Engineer: The target is a YlxR family protein from a Deltaproteobacteria bacterium: MRRPNDKPQRTCIGCMGRDSKEHMMRIAANGDTLMLDEEGRMPGRGAYLHYHNRCITSFSHNKARELRSLKRKISPDERRKLAEMIHAWLASSAALE

The starting nanobody, numbered sequentially, is: QVQLVESVGGLVQPGDSLRLSCAASGPGFGRYSMAWFRQVPGKEREFVSHITGEDITDYADSVEGRFTISRDSAKRTVYLQMNTLAPEDTAAYYCAAITLILLGPQRAELYRSWGQGTLVTVSS

Predicted structure:
């Protein structure tokens, strides 16, 4: 039985460290489509990534051909595109607060 | 939550250009992916183009090179510049919004917010 108030822990797909999921962005799948799940409300499996540039860069250089938490194949080009989109999104979000 | 209002479409001749706009109200404009879809009666809504809050764009093969999507954050508006229009471009055009799509196919059922649609007719 889990203790009350324990914060859910997830593994970052960039640094492979465990952390509270509130410190990470959630990537969710709807069929073959991957989406950023800002509110954490999309059903199904999620992948988690720290908001840090270091973690995003590590994710983009990972050689694994699958996002295992999502059971989805991913090519090196797709990892790079994902990282670019996430970097751009973070830059826009930082300007907002 | 986000509300979308498309500009008035129009009746044009083949080869003409037309620019559609979609005004968005509500919080978080810069965080949404905005898209244009179109629908011919009796068919499913077809993806036309999308743009992220970071100005990353994508186009359906049928319009690439002829259509350009853009946005103006100050006016909270997304545009679709349609050049070299042909009769097969005749459709109701819909603006749509969703949180950021990262990879994969652009399907209408993924989008949560929709405008009312605007008719574009290219005479044959």

Analyst: All structures and binding effects here are computed, not measured.

Engineer: Can the R31L+E54V mutant out-bind the starting design?

Analyst: No, it is predicted to tie, so the start remains the current lead. In CDR1, leucine gives up R31's salt bridge to target E38, only grazing that residue and W89. In CDR2, valine rests on target A88 as E54 does. The bridge may be dispensable, or the substitutions may offset each other.

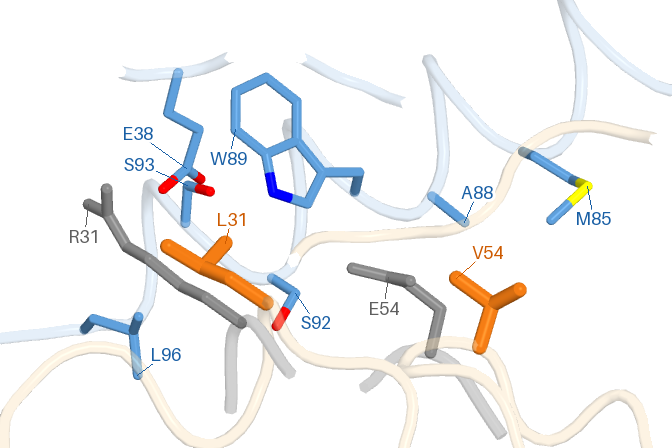
R31L+E54V near target E38, A88 and W89, with old side chains gray, new ones orange and target residues blue. Here and below, any dashes link polar atoms that lie close in one sampled model; some don't hold up in repeat predictions, and the text doesn't count them.

Engineer: Does T52Y+E54L make the binder less sticky?

Analyst: No, it is predicted to be stickier, and becomes the current lead. In CDR2, T52 only brushes target M85, whereas tyrosine lies against both M85 and W89. L54 loses the contact with target A88. The ring plausibly covers a hydrophobic helix face, though the substitutions aren't tested separately.

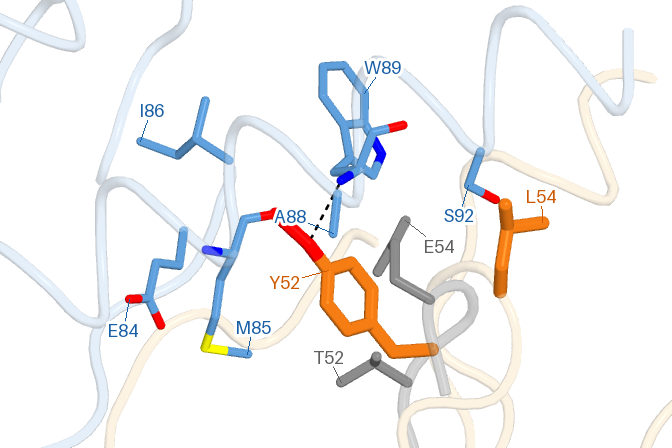
T52Y+E54L near target M85, A88 and W89.

Engineer: Is L103D an upgrade over the current lead?

Analyst: No, it's a large predicted downgrade, with no reliable binding pose. In CDR3, L103 forms a backbone hydrogen bond with target L34 and nestles against L34, E78 and K81. Aspartate probably buries a charge there, close to the acidic E78.

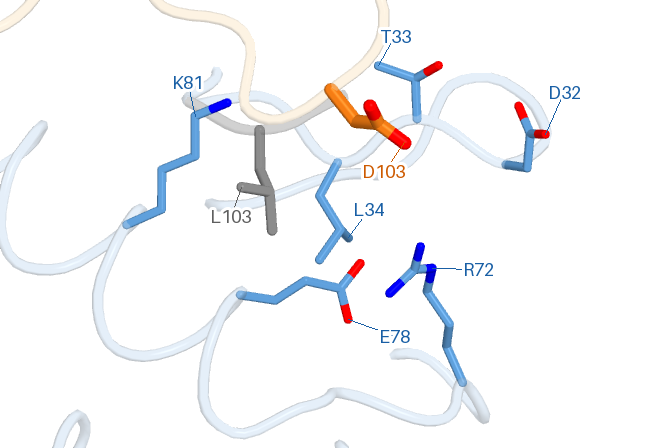
L103D near target L34, E78 and K81.

Engineer: How would you describe the impact of L100Y+L102R?

Analyst: Strongly negative in the prediction. In CDR3, L100 skims target M35 and L36, and L102 leans on M35. The mutant can't be placed with confidence. Added bulk or charge may disturb this nonpolar contact, but neither substitution can be singled out.

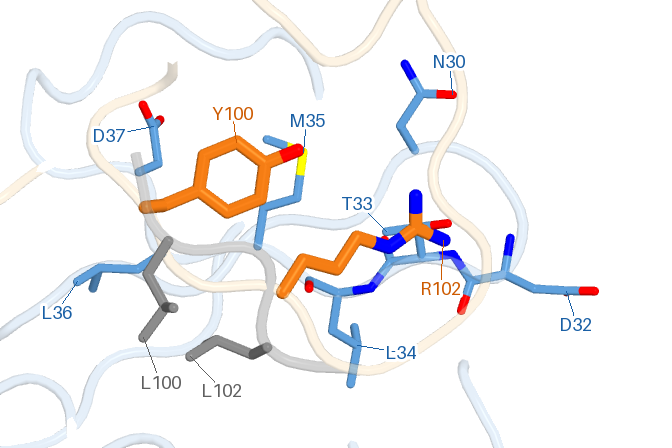
L100Y+L102R overlaid on the lead's pose, near target M35 and L36.

Engineer: Does I101A favour or disfavour binding?

Analyst: It is predicted to disfavour binding heavily, leaving the pose uncertain. In CDR3, I101 only lightly touches target L34, M35 and M85, so contacts hardly explain the size of the loss. Its bulk may support the loop's shape.

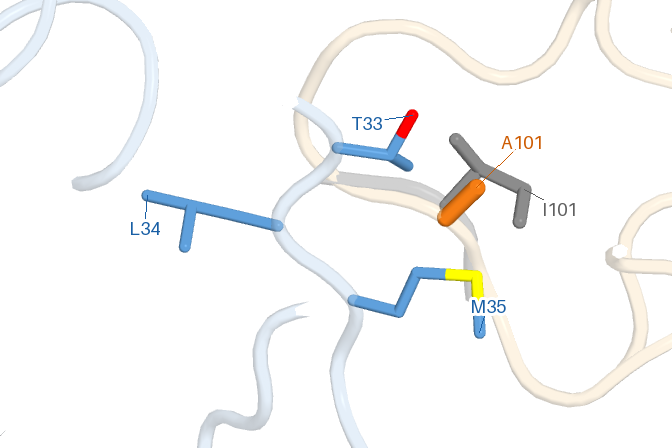
I101A near target T33, L34 and M35.

Engineer: Is L102W an upgrade?

Analyst: No, a steep predicted downgrade. The binder's L102 sits against target M35, while tryptophan yields no dependable pose. It is hydrophobic too, but probably too large for the space.

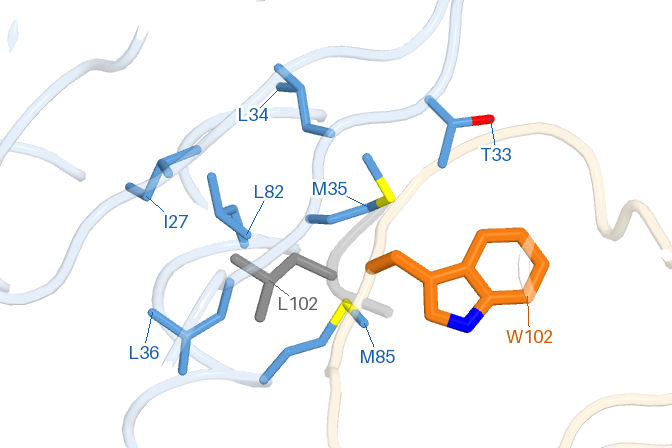
L102W near target L34, M35 and M85.

Engineer: Can the R31E mutant out-bind the current lead?

Analyst: No, it is predicted to fall far short, without a convincing pose. The lead's R31 pairs with target E38 and lies against W89 and S93. Since leucine was tolerated alongside E54V, repulsion from E38 may matter more than the lost salt bridge.

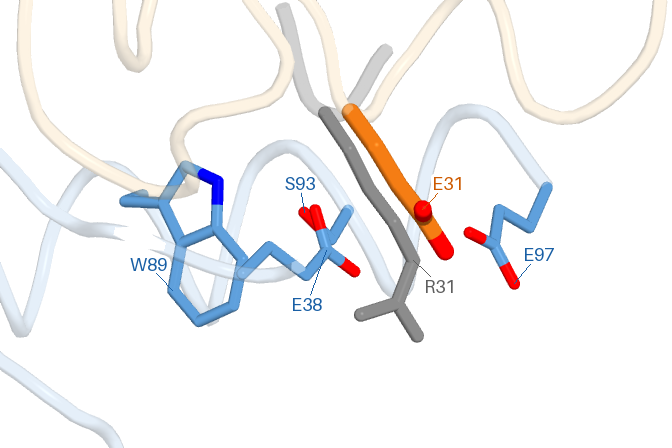
R31E overlaid on the lead's pose, near target E38, W89 and S93.

Engineer: Does L110I make the binder less sticky?

Analyst: Yes, less sticky in the prediction. In CDR3, L110 covers target N30 and T33 on neighbouring strands, whereas isoleucine leaves the pose in doubt. The two are the same size, which suggests that shape matters here.

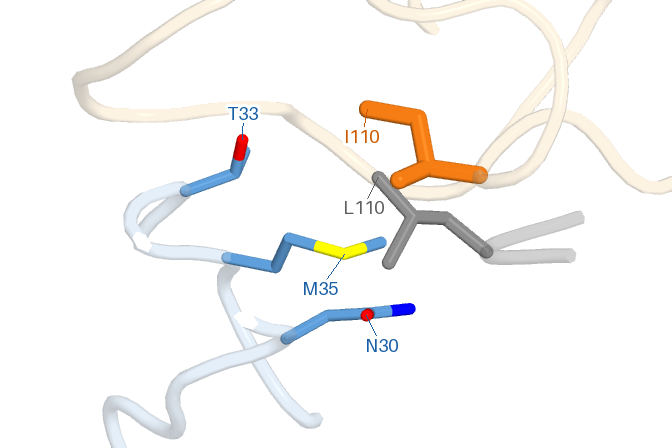
L110I near target N30, T33 and M35.

Engineer: Is I101R an upgrade over the current lead?

Analyst: No, it's a predicted downgrade, with no trustworthy pose. A long, charged side chain replaces the binder's isoleucine beside target L34, M35 and M85. Together with the alanine result, this suggests a need for nonpolar bulk.

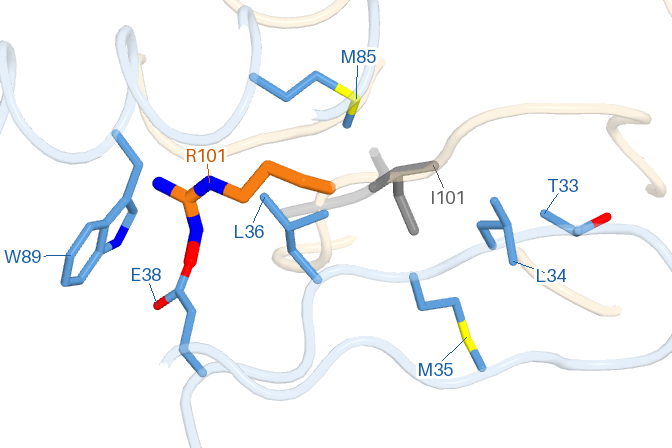
I101R near target L34, M35 and M85.

Engineer: What is the impact of L110N?

Analyst: Negative, the prediction says. The binder's leucine rests on target N30 and T33, but asparagine finds no settled pose. Although those partners are polar, leucine's particular shape and nonpolar surface seem to suit them better.

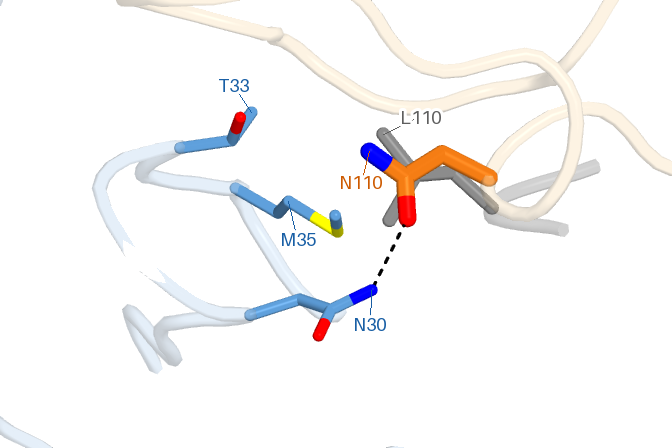
L110N near target N30, T33 and M35.

Engineer: Does L102I favour or disfavour binding?

Analyst: It is predicted to favour binding strongly, and joins the current lead. Leucine's packing on target M35 gives way to light touches on T33, L34, M35 and M85, while binder T57 gains a backbone hydrogen bond to target K81. Those light touches don't explain the gain. Isoleucine, branched close to the backbone, may help CDR3 adopt a strand-like shape and seat better.

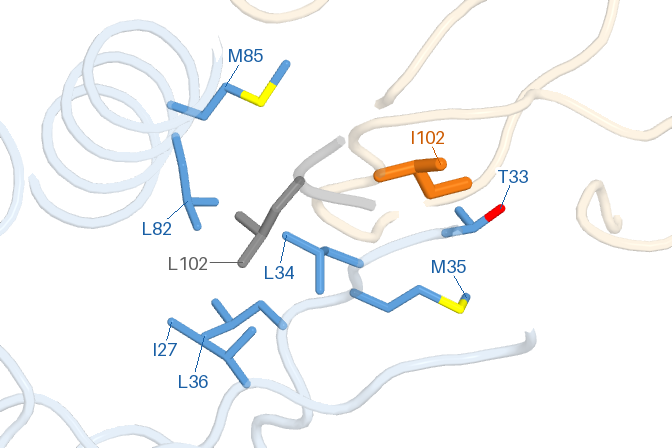
L102I near target T33, L34, M35 and M85.

Engineer: Is L100R an upgrade?

Analyst: Yes, a predicted upgrade, and it is carried forward. Both leucine and arginine lie against target M35, so the contacts offer no clear reason. Arginine's hydrocarbon stem may preserve the packing while its charge suits the acidic target residues nearby.

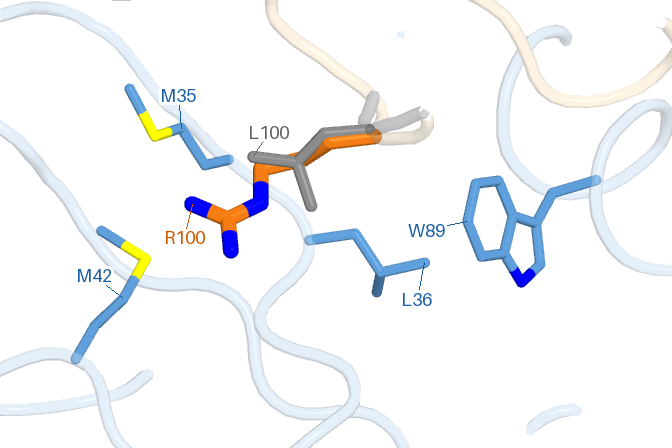
L100R near target M35, L36 and M42.

Engineer: Can the I101L+I102L mutant out-bind the current lead?

Analyst: No, it is predicted to fall far short. The lead's I101 now forms a backbone hydrogen bond with target L36 and packs against L36, M85, I86 and W89. L101 keeps all but I86, and L102 returns to target M35. Binder R100 gains a salt bridge to target D37 and contact with M42, but binder R31 loses its bonds to E38 and W89, and binder Y52 leaves A88. Undoing L102I could account for much of the loss, so I101L's share is unclear.

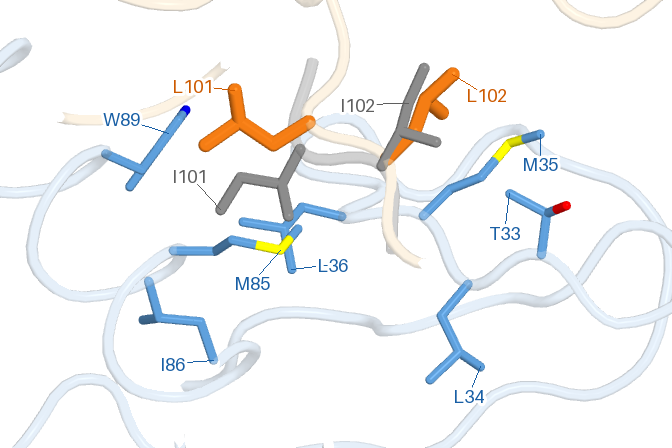
I101L+I102L near target M35, L36, M85, I86 and W89.

Engineer: Does G30R make the binder less sticky?

Analyst: No, it is predicted to be about equally sticky, so the lead stays. In CDR1, glycine grazes target S92, and arginine grazes S92 and A95, while binder Y52 slips off target A88. This position probably lies at the rim, with little to grip.

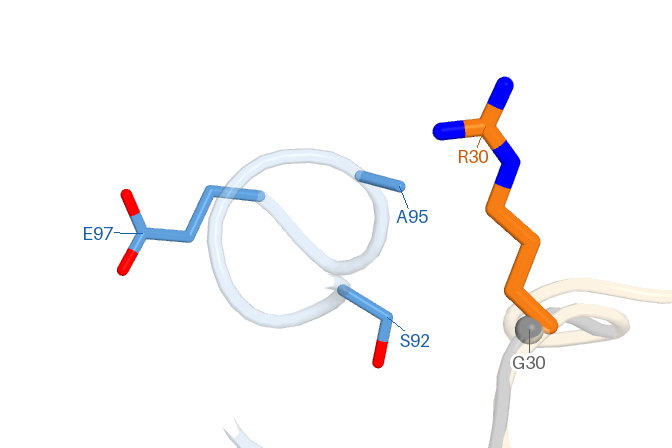
G30R near target S92 and A95.

Engineer: Is F29N+L110S an upgrade over the current lead?

Analyst: No, it's a large predicted downgrade, with no credible pose. Binder F29 has no lasting target contact, while L110 now covers target T33 and M35. Serine would shrink that cover, consistent with the other losses at 110, but F29N might also unsettle CDR1.

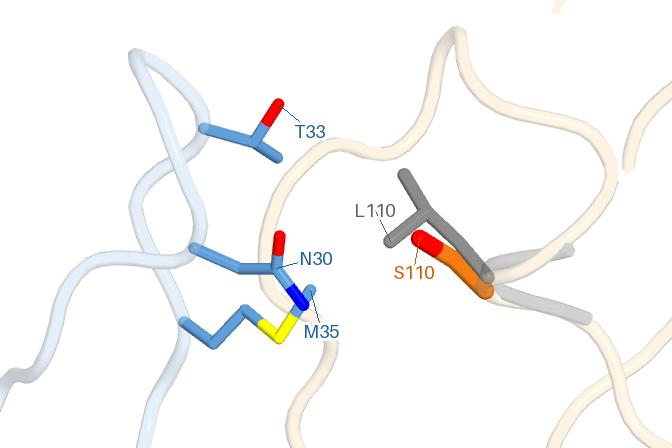
L110S overlaid on the lead's pose, near target N30, T33 and M35.

Engineer: How would you describe the impact of Y52I?

Analyst: Sharply negative in the prediction. Tyrosine spans target M85, A88 and W89, while isoleucine reaches only M85 and W89. Binder R31 rearranges its hydrogen bonding and stops packing on target W89, and binder I56 leaves target E84. A new salt bridge from binder R100 to target D37 and packing of binder I102 on M35 don't compensate. The flat ring may hold this region in place.

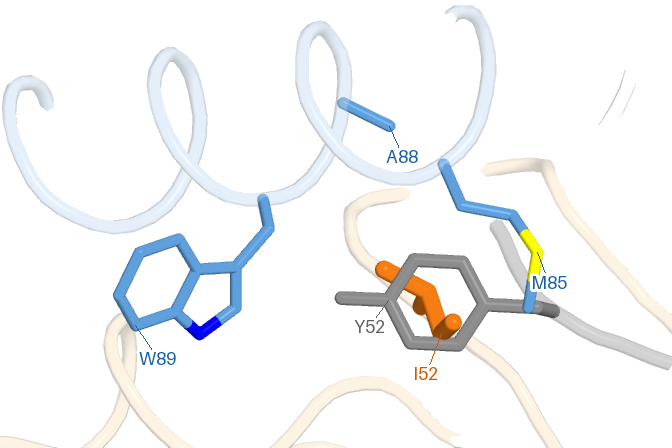
Y52I near target M85, A88 and W89.

Engineer: Does Y52F favour or disfavour binding?

Analyst: It is predicted to do neither, so tyrosine stays. Phenylalanine keeps target M85 and W89 and, like isoleucine, misses A88. That points to the aromatic ring as the important feature, more than the hydroxyl or the A88 contact.

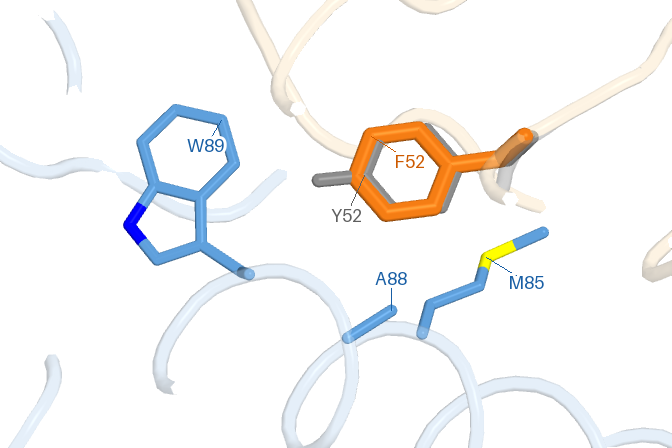
Y52F near target M85, A88 and W89.

Engineer: Which design is best overall?

Analyst: The one carrying T52Y+E54L+L100R+L102I, which has a confidently modelled interface and is predicted to bind far better than the start: QVQLVESVGGLVQPGDSLRLSCAASGPGFGRYSMAWFRQVPGKEREFVSHIYGLDITDYADSVEGRFTISRDSAKRTVYLQMNTLAPEDTAAYYCAAITRIILGPQRAELYRSWGQGTLVTVSS

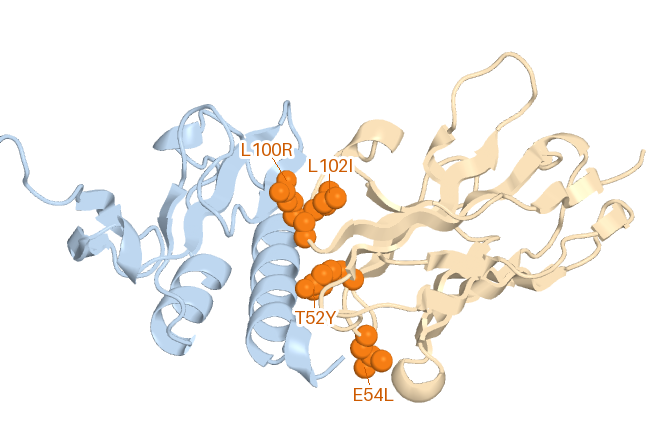
The final complex, with the target pale blue, the binder pale orange and side chains that differ from the start as orange spheres.

Engineer: What does this target want from a binder?

Analyst: The predictions favour a CDR3 that runs along the target's strand, with binder I101 and L103 making backbone hydrogen bonds to target L36 and L34. Their nonpolar side chains also reach the helix carrying target L82, M85, I86 and W89. Isoleucine is preferred at binder position 102, arginine at 100 and leucine at 110, over target T33 and M35. Binder P105 and R107 add hydrogen bonds to target T33, though neither is varied here.

Outside CDR3, the predictions favour an aromatic ring at binder position 52 against target M85 and W89, with binder I56 and T57 engaging the same helix and binder R31 facing target E38. They argue against acidic side chains at binder positions 31 and 103, a tiny or charged one at 101, a bulky one at 102 and polar ones at 110. Even swapping leucine and isoleucine needs care, because predicted binding here appears to depend on shape as well as hydrophobicity.